# Side-chain changes in a minibinder against a CAP domain protein

The starting design is a 65-residue helical minibinder that lays its second helix across a CAP domain-containing protein from a Flavobacteriaceae bacterium. All structures and outcomes here are computed, not measured.

Target: MSKKLLFLALPLLFFLSSWSGDKPVYTFTADEVSVSNQLIDMVNDYRLSIGLDALKRCKIADDLAAEHTYYMASQGQISNDHFENRLETLENKKDIEDISENMGYGNSAEETMEAYLNNVWLKVNVEGDYTCTGVAVKKDQNGKYYFTQIFYK

Starting design: LSGLSKEEKQEIIEILEEEIDEVYDPLIEAAEGAISSTGGVPFSIPAALKQRKSRAKLAVRKAIR

Structure prediction before any mutation:
Amino acid sequence: MSKKLLFLALPLLFFLSSWSGDKPVYTFTADEVSVSNQLIDMVNDYRLSIGLDALKRCKIADDLAAEHTYYMASQGQISNDHFENRLETLENKKDIEDISENMGYGNSAEETMEAYLNNVWLKVNVEGDYTCTGVAVKKDQNGKYYFTQIFYK
Amino acid sequence: LSGLSKEEKQEIIEILEEEIDEVYDPLIEAAEGAISSTGGVPFSIPAALKQRKSRAKLAVRKAIR
């Protein structure tokens, strides 16, 4: 989208089309959206029940979670690959104080929330000093969901 | 830290980040070895330690900026 905007309209249309058409689009079904909403609600219900503040759902965390959930689904396994890239993205855009992530693979938001509370490494993130969260969920061919949840302050 | 140049602050960050590596890398290696011996689980200890290592480096950068 550079200094060549004065070229013929055809090259400009090609650049705009390539630029728009090349960006990944992460889409989710109504079911996947509902499951992501359930998980955020369960996390916030838990936080309130122990005297913590509810987390706000923040678009950048949702967008980063979407990218990573698609990645995990494409690999057929959960992973923390590229966590430093997500940290750097948030650091550059929001000047954050801290970030953490939980990942899961399971049958429901309820099962995932139970796993969060039964694993000290996941639970500490749920209870962390954060202000924002984001979640994305993708169902695979086995009928199970990949979850990515990002927390930041 | 007031009174330090940008270059001096960066040098301190690099020293502290190297110390963070020295603390976390053996723990990550030991945790990865233990999982290989017993079979891994989705919410693995090595992943949690790697996350904390990166977060510790963030905290250093925020403290010294």

At one end of that helix, binder F43 rests on target M103 and L122, while I45, A48 and R52 meet target W121. Midway, binder A47 touches target N80, and Q51, S54 and R55 gather around target F83. Toward the other end, binder L58 lies against target L87, E91 and I96, and R55, R61 and K62 form salt bridges with target D98, E91 and D95, respectively. Below, residues numbered up to 65 are the binder's and higher ones are the target's.

## Variant 1: A48P and Q51N

Predicted affinity class for this pair: compromised. P48 still touches target W121, while the shorter N51 keeps F83 but loses S100 and E101. Proline may strain the helix, though its effect is not isolated. The starting design remains the incumbent.

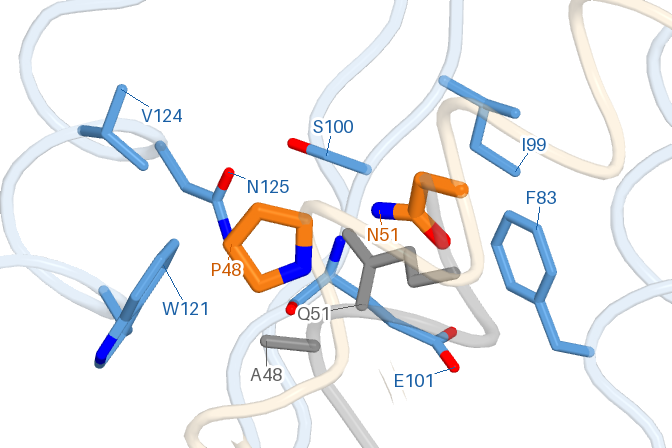
Q51N and A48P (old side chains gray, new orange) near target F83, E101 and W121 (blue). Throughout, dashed lines are the polar contacts of just the one model drawn; some don't hold up in repeat predictions, and the text doesn't count them.

## Variant 2: Q51N and R52N

These changes are expected to improve binding. N51 trades target S100 and E101 for a hydrogen bond to N80, and N52 lets go of W121. The new amide pairing may help, but neither change can take sole credit. Both enter the incumbent.

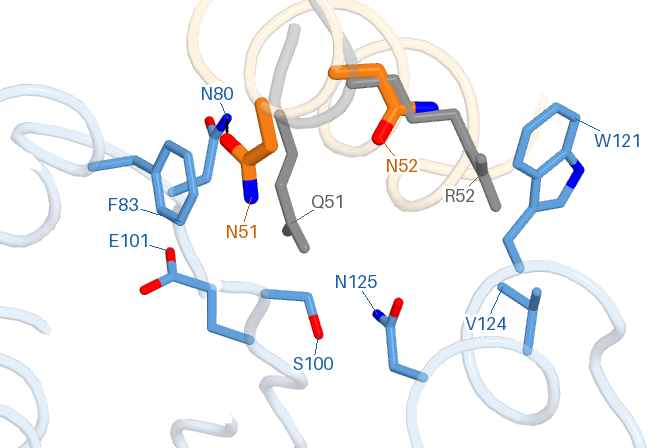
Q51N and R52N near target N80, F83 and W121.

## Variant 3: I12L and S54F

Assessed I12L with S54F; the modelled binder falls far below the incumbent. Position 12, in the first helix, stays off the target. F54 adds target E84 to serine's F83 contact, and its ring may be too bulky here.

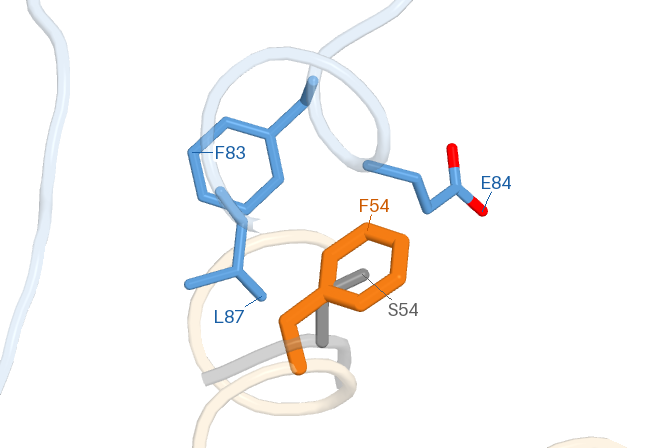
S54F beside target F83, E84 and L87.

## Variant 4: R61D and K62G

R61D with K62G versus the incumbent: predicted far worse. The positive charges that paired with target E91 and D95 are gone, and the binder cannot be placed reliably. Aspartate plausibly repels this acidic patch, while glycine may loosen the helix.

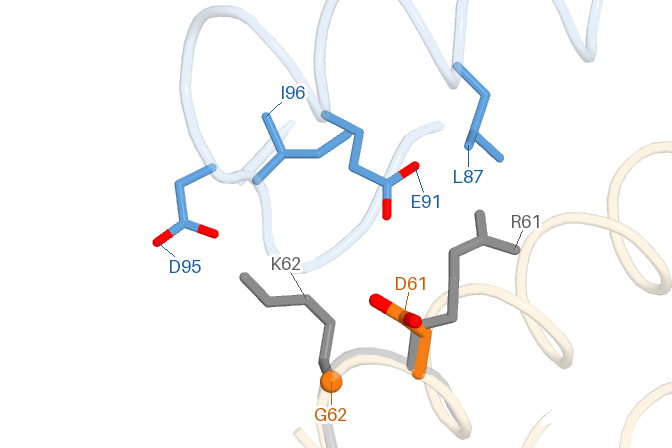
K62G and R61D, laid onto the earlier design's pose, near target E91 and D95.

## Variant 5: K50Y

Predicted affinity class for K50Y: severely compromised. Lysine only grazes target N80, whereas tyrosine presses on N80 and F83. Binder A47 and N51 lose their hydrogen bonds to N80, and binder D21 nears the like-charged E84. These costs seem to outweigh new contacts from S44 to W121 and L122.

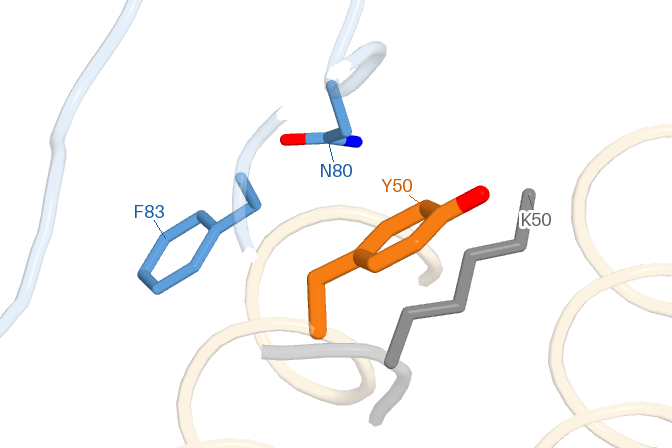
K50Y beside target N80 and F83.

## Variant 6: A47R and A48L

This pair is expected to weaken binding greatly. R47 stays on target N80 and adds a salt bridge to D81, and L48 stays on W121. However, binder F43 loses I78 and S79, and S44 loses its hydrogen bond to N119. The larger side chains may displace this end of the helix.

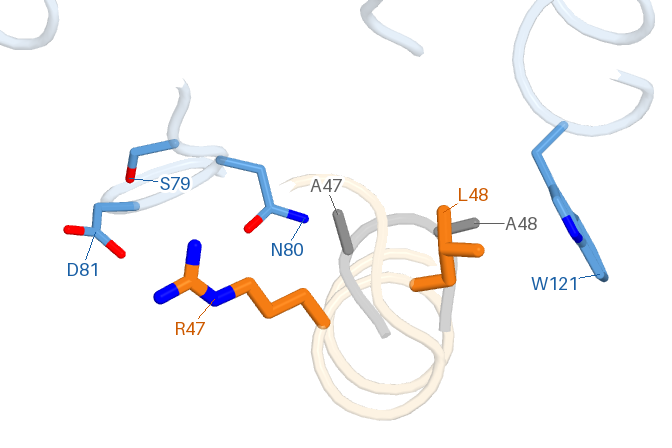
A47R and A48L near target N80, D81 and W121.

## Variant 7: L58M and K62T

Assessed L58M with K62T; the binder is predicted to trail the incumbent badly and has no dependable placement. Threonine cannot keep the salt bridge to target D95, and flexible methionine may fit L87 and I96 less snugly than leucine.

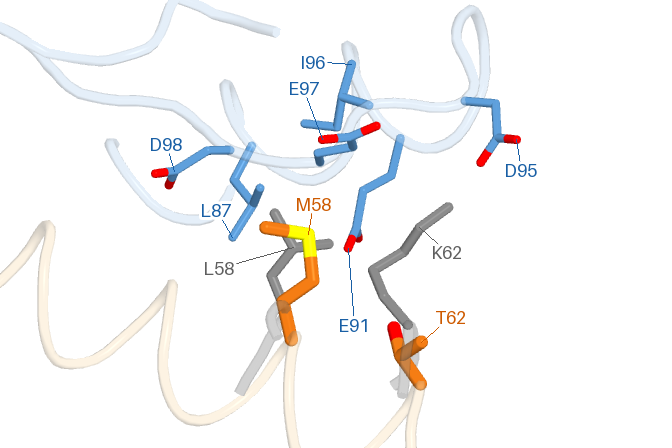
L58M and K62T near target L87, D95 and I96.

## Variant 8: A47Q and K62D

Against the incumbent, this pair computes as far worse. The binding geometry is uncertain, so glutamine's effect at target N80 is unknown. D62 puts an acid where lysine paired with target D95, suggesting repulsion.

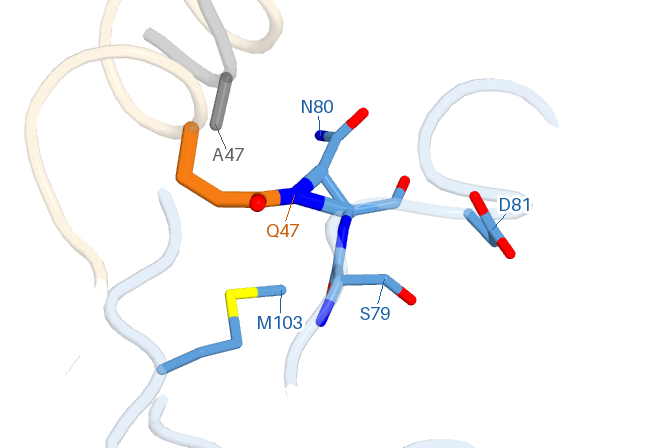
A47Q near target S79, N80, D81 and M103.

## Variant 9: S54E and R55M

Predicted affinity class for S54E with R55M: severely compromised, with no trustworthy arrangement of the complex. Methionine cannot reproduce arginine's salt bridge to target D98 or its hydrogen bonds to I99 and Y130. E54 also replaces a small neighbour of F83 with an acid that could repel E84.

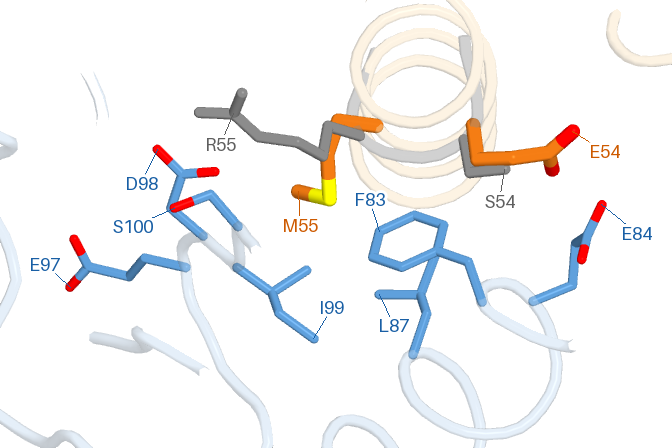
R55M and S54E near target F83, E84, D98 and I99.

## Variant 10: I45F and K62R

I45F with K62R is expected to improve binding. F45 keeps the contact with target W121, now through an aromatic side chain. R62 retains the D95 salt bridge, adds a hydrogen bond to the I96 backbone and lies along I96 and E97. Either change could be responsible, and both join the incumbent.

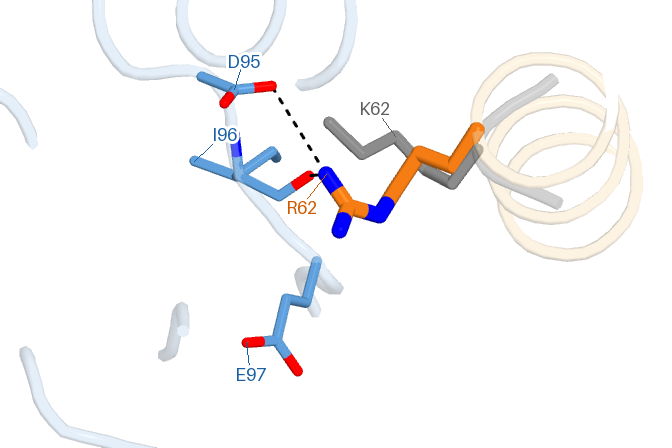
K62R beside target D95, I96 and E97.

## Variant 11: P46V

Assessed P46V; the modelled binder outperforms the incumbent. Neither residue makes lasting contact with the target, but binder S44 now reaches target L122. The benefit is probably indirect, perhaps because the backbone settles differently without proline's ring. V46 is carried forward.

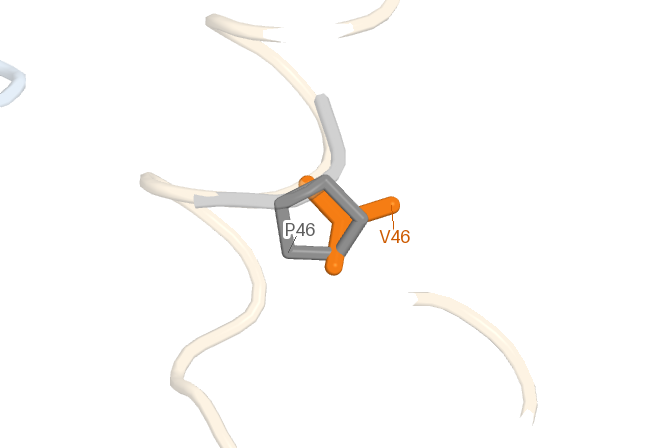
P46V, with no target residue close enough to draw.

## Variant 12: A47T and K50Y

A47T with K50Y versus the incumbent: predicted worse. Both positions stay on target N80, with T47 adding a hydrogen bond there and Y50 reaching F83. Binder N51 switches its hydrogen bond from N80 to the E101 backbone, and R55 loses F83 and its bond to I99. The gains appear to come at the neighbours' expense.

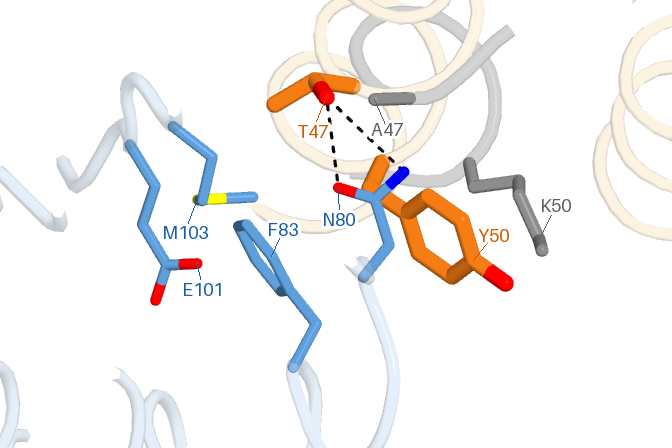
A47T and K50Y near target N80, F83 and E101.

## Variant 13: A47T and S54F

Predicted affinity class for this pair: severely compromised. T47 again bonds to target N80 as N51 shifts to E101. F54 extends beyond F83 to E84 and L87, while binder R55 loses F83 and Y130. Both variants containing S54F fall sharply, which suggests crowding, though neither isolates it.

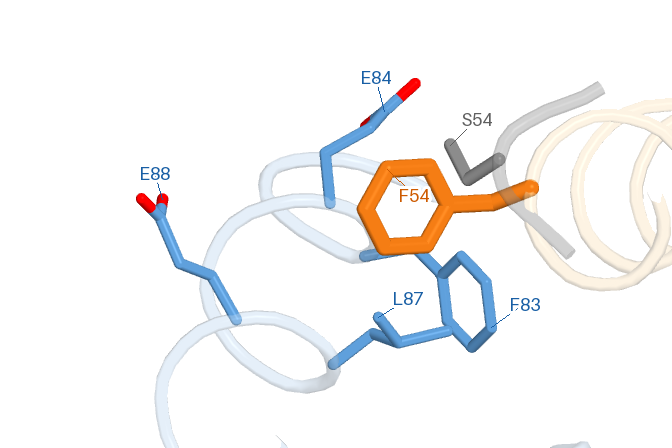
S54F near target F83, E84, L87 and E88.

## Variant 14: A47H and R61N

These changes are expected to weaken binding substantially. H47 reaches past target N80 to F83, E101 and M103, but binder N51 loses its hold on N80 and F83. N61 gives up the E91 salt bridge. Histidine's wider reach apparently cannot offset these losses.

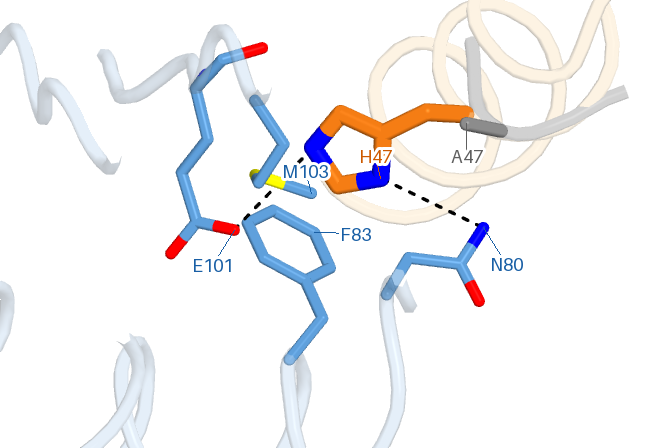
A47H among target N80, F83, E101 and M103.

## Variant 15: N51W and S54T

Assessed N51W with S54T; the prediction is far poorer than the incumbent's and leaves the docking unresolved. Tryptophan probably overfills the space where asparagine meets target N80 and F83. Branched threonine may also suit the helix beside F83 less well than serine.

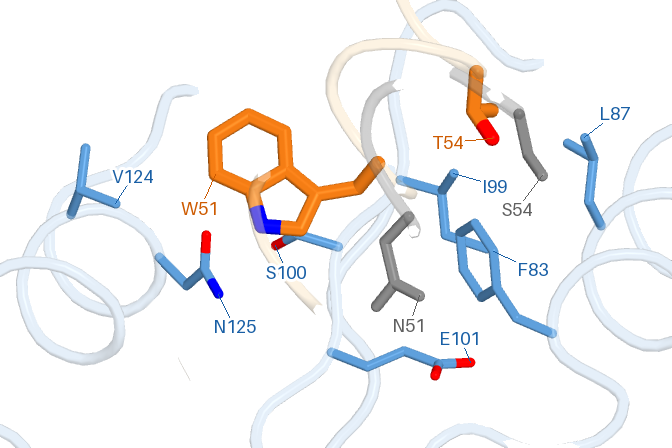
N51W and S54T near target F83, L87 and E101.

## Variant 16: L58R and R62L

Against the incumbent, this swap computes as far worse, with no convincing fit to the target. It puts a charge where leucine met the nonpolar L87 and I96, and removes the charge facing D95. Both sites plausibly end up mismatched.

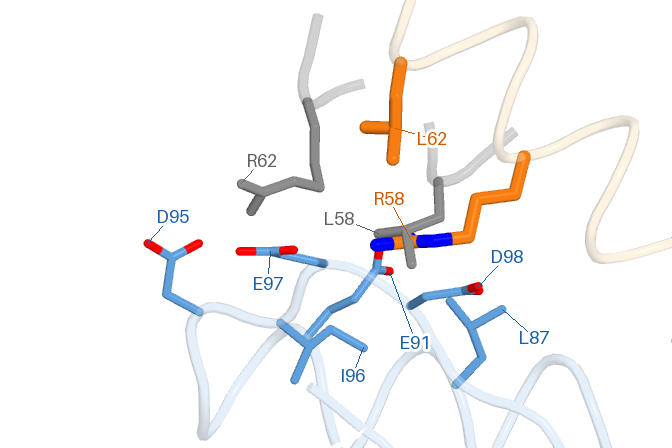
L58R and R62L near target L87, D95 and I96.

## Variant 17: A48I and R62K

Predicted affinity class for A48I with R62K: compromised. I48 touches target W121 more fully, but binder F43 loses M103 and S44 loses L122. K62 keeps D95 and E97 but releases I96, and binder R65 moves from D95 to E91. The cost could arise at either end of the helix.

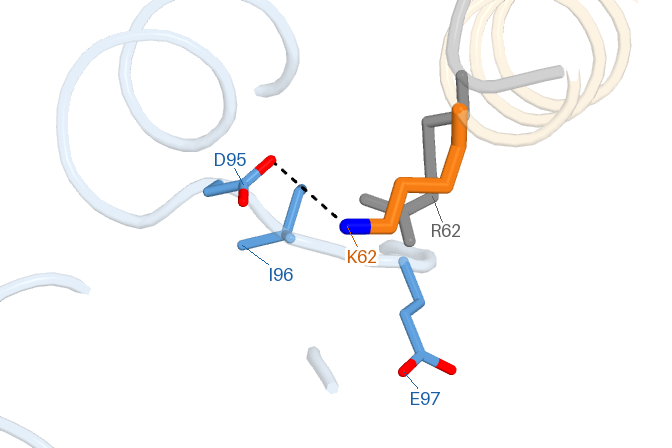
R62K beside target D95, I96 and E97.

## Variant 18: F45L and R55E

This pair is expected to weaken binding severely, and the binder's position becomes uncertain. L45 removes the ring that met target W121. E55 reverses the charge facing D98 and cannot donate arginine's hydrogen bonds, a likely contributor. The incumbent stands.

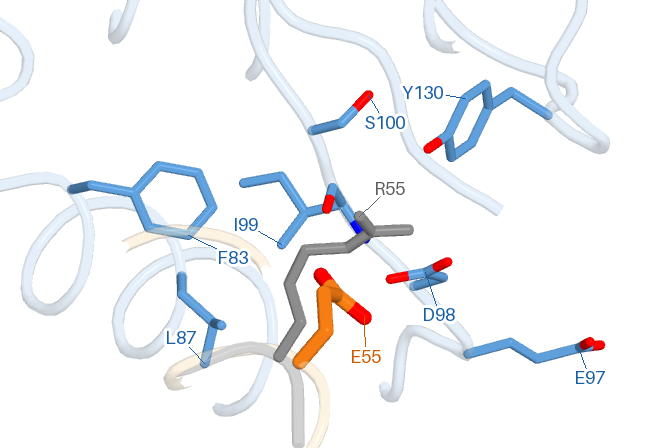
R55E, laid onto the earlier design's pose, near target D98, I99 and Y130.

## The final design

The best design is variant 11, carrying I45F, P46V, Q51N, R52N and K62R. It is predicted to bind far better than the starting design, with a confidently modelled interface.

Final design: LSGLSKEEKQEIIEILEEEIDEVYDPLIEAAEGAISSTGGVPFSFVAALKNNKSRAKLAVRRAIR

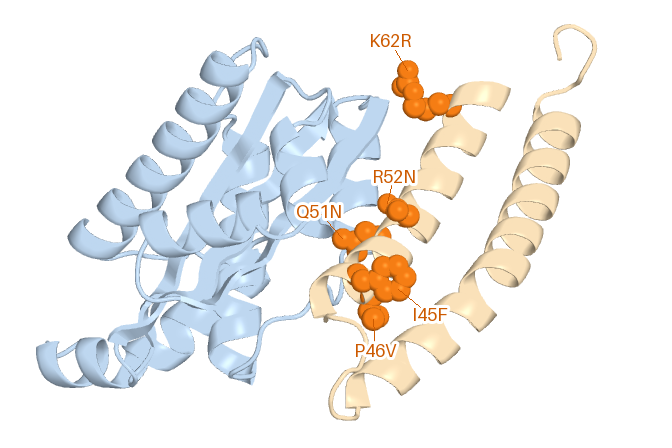
The final complex, with the target pale blue, the binder pale orange and side chains that differ from the start as orange spheres.

## What this target wants from a binder

The predictions favor a helix that presents positive charges to the target's acidic patch: R55 to D98, R61 to E91, and R62 and R65 to D95. Arginine seems to suit 55 and 62 because it also bonds to the target backbone. Between them, L58 supplies a nonpolar surface for target L87 and I96.

At the other end, the favored design sets aromatic F43 against target I78, S79 and M103, and F45 against W121, with valine preferred to proline at 46. Around target N80 and F83, it keeps a small A47 and S54, a flexible K50 and a compact, hydrogen-bonding N51.

The predictions disfavor tyrosine at 50, along with variants that add bulk at 47, 48, 51 or 54, replace L58, or remove positive charge at 55, 61 or 62. Only K50Y and P46V are tested alone, so the other preferences are inferred from paired changes. Larger side chains near target N80 and F83 repeatedly gain contacts while their neighbours lose them, and the predictions favor leaving those neighbours room.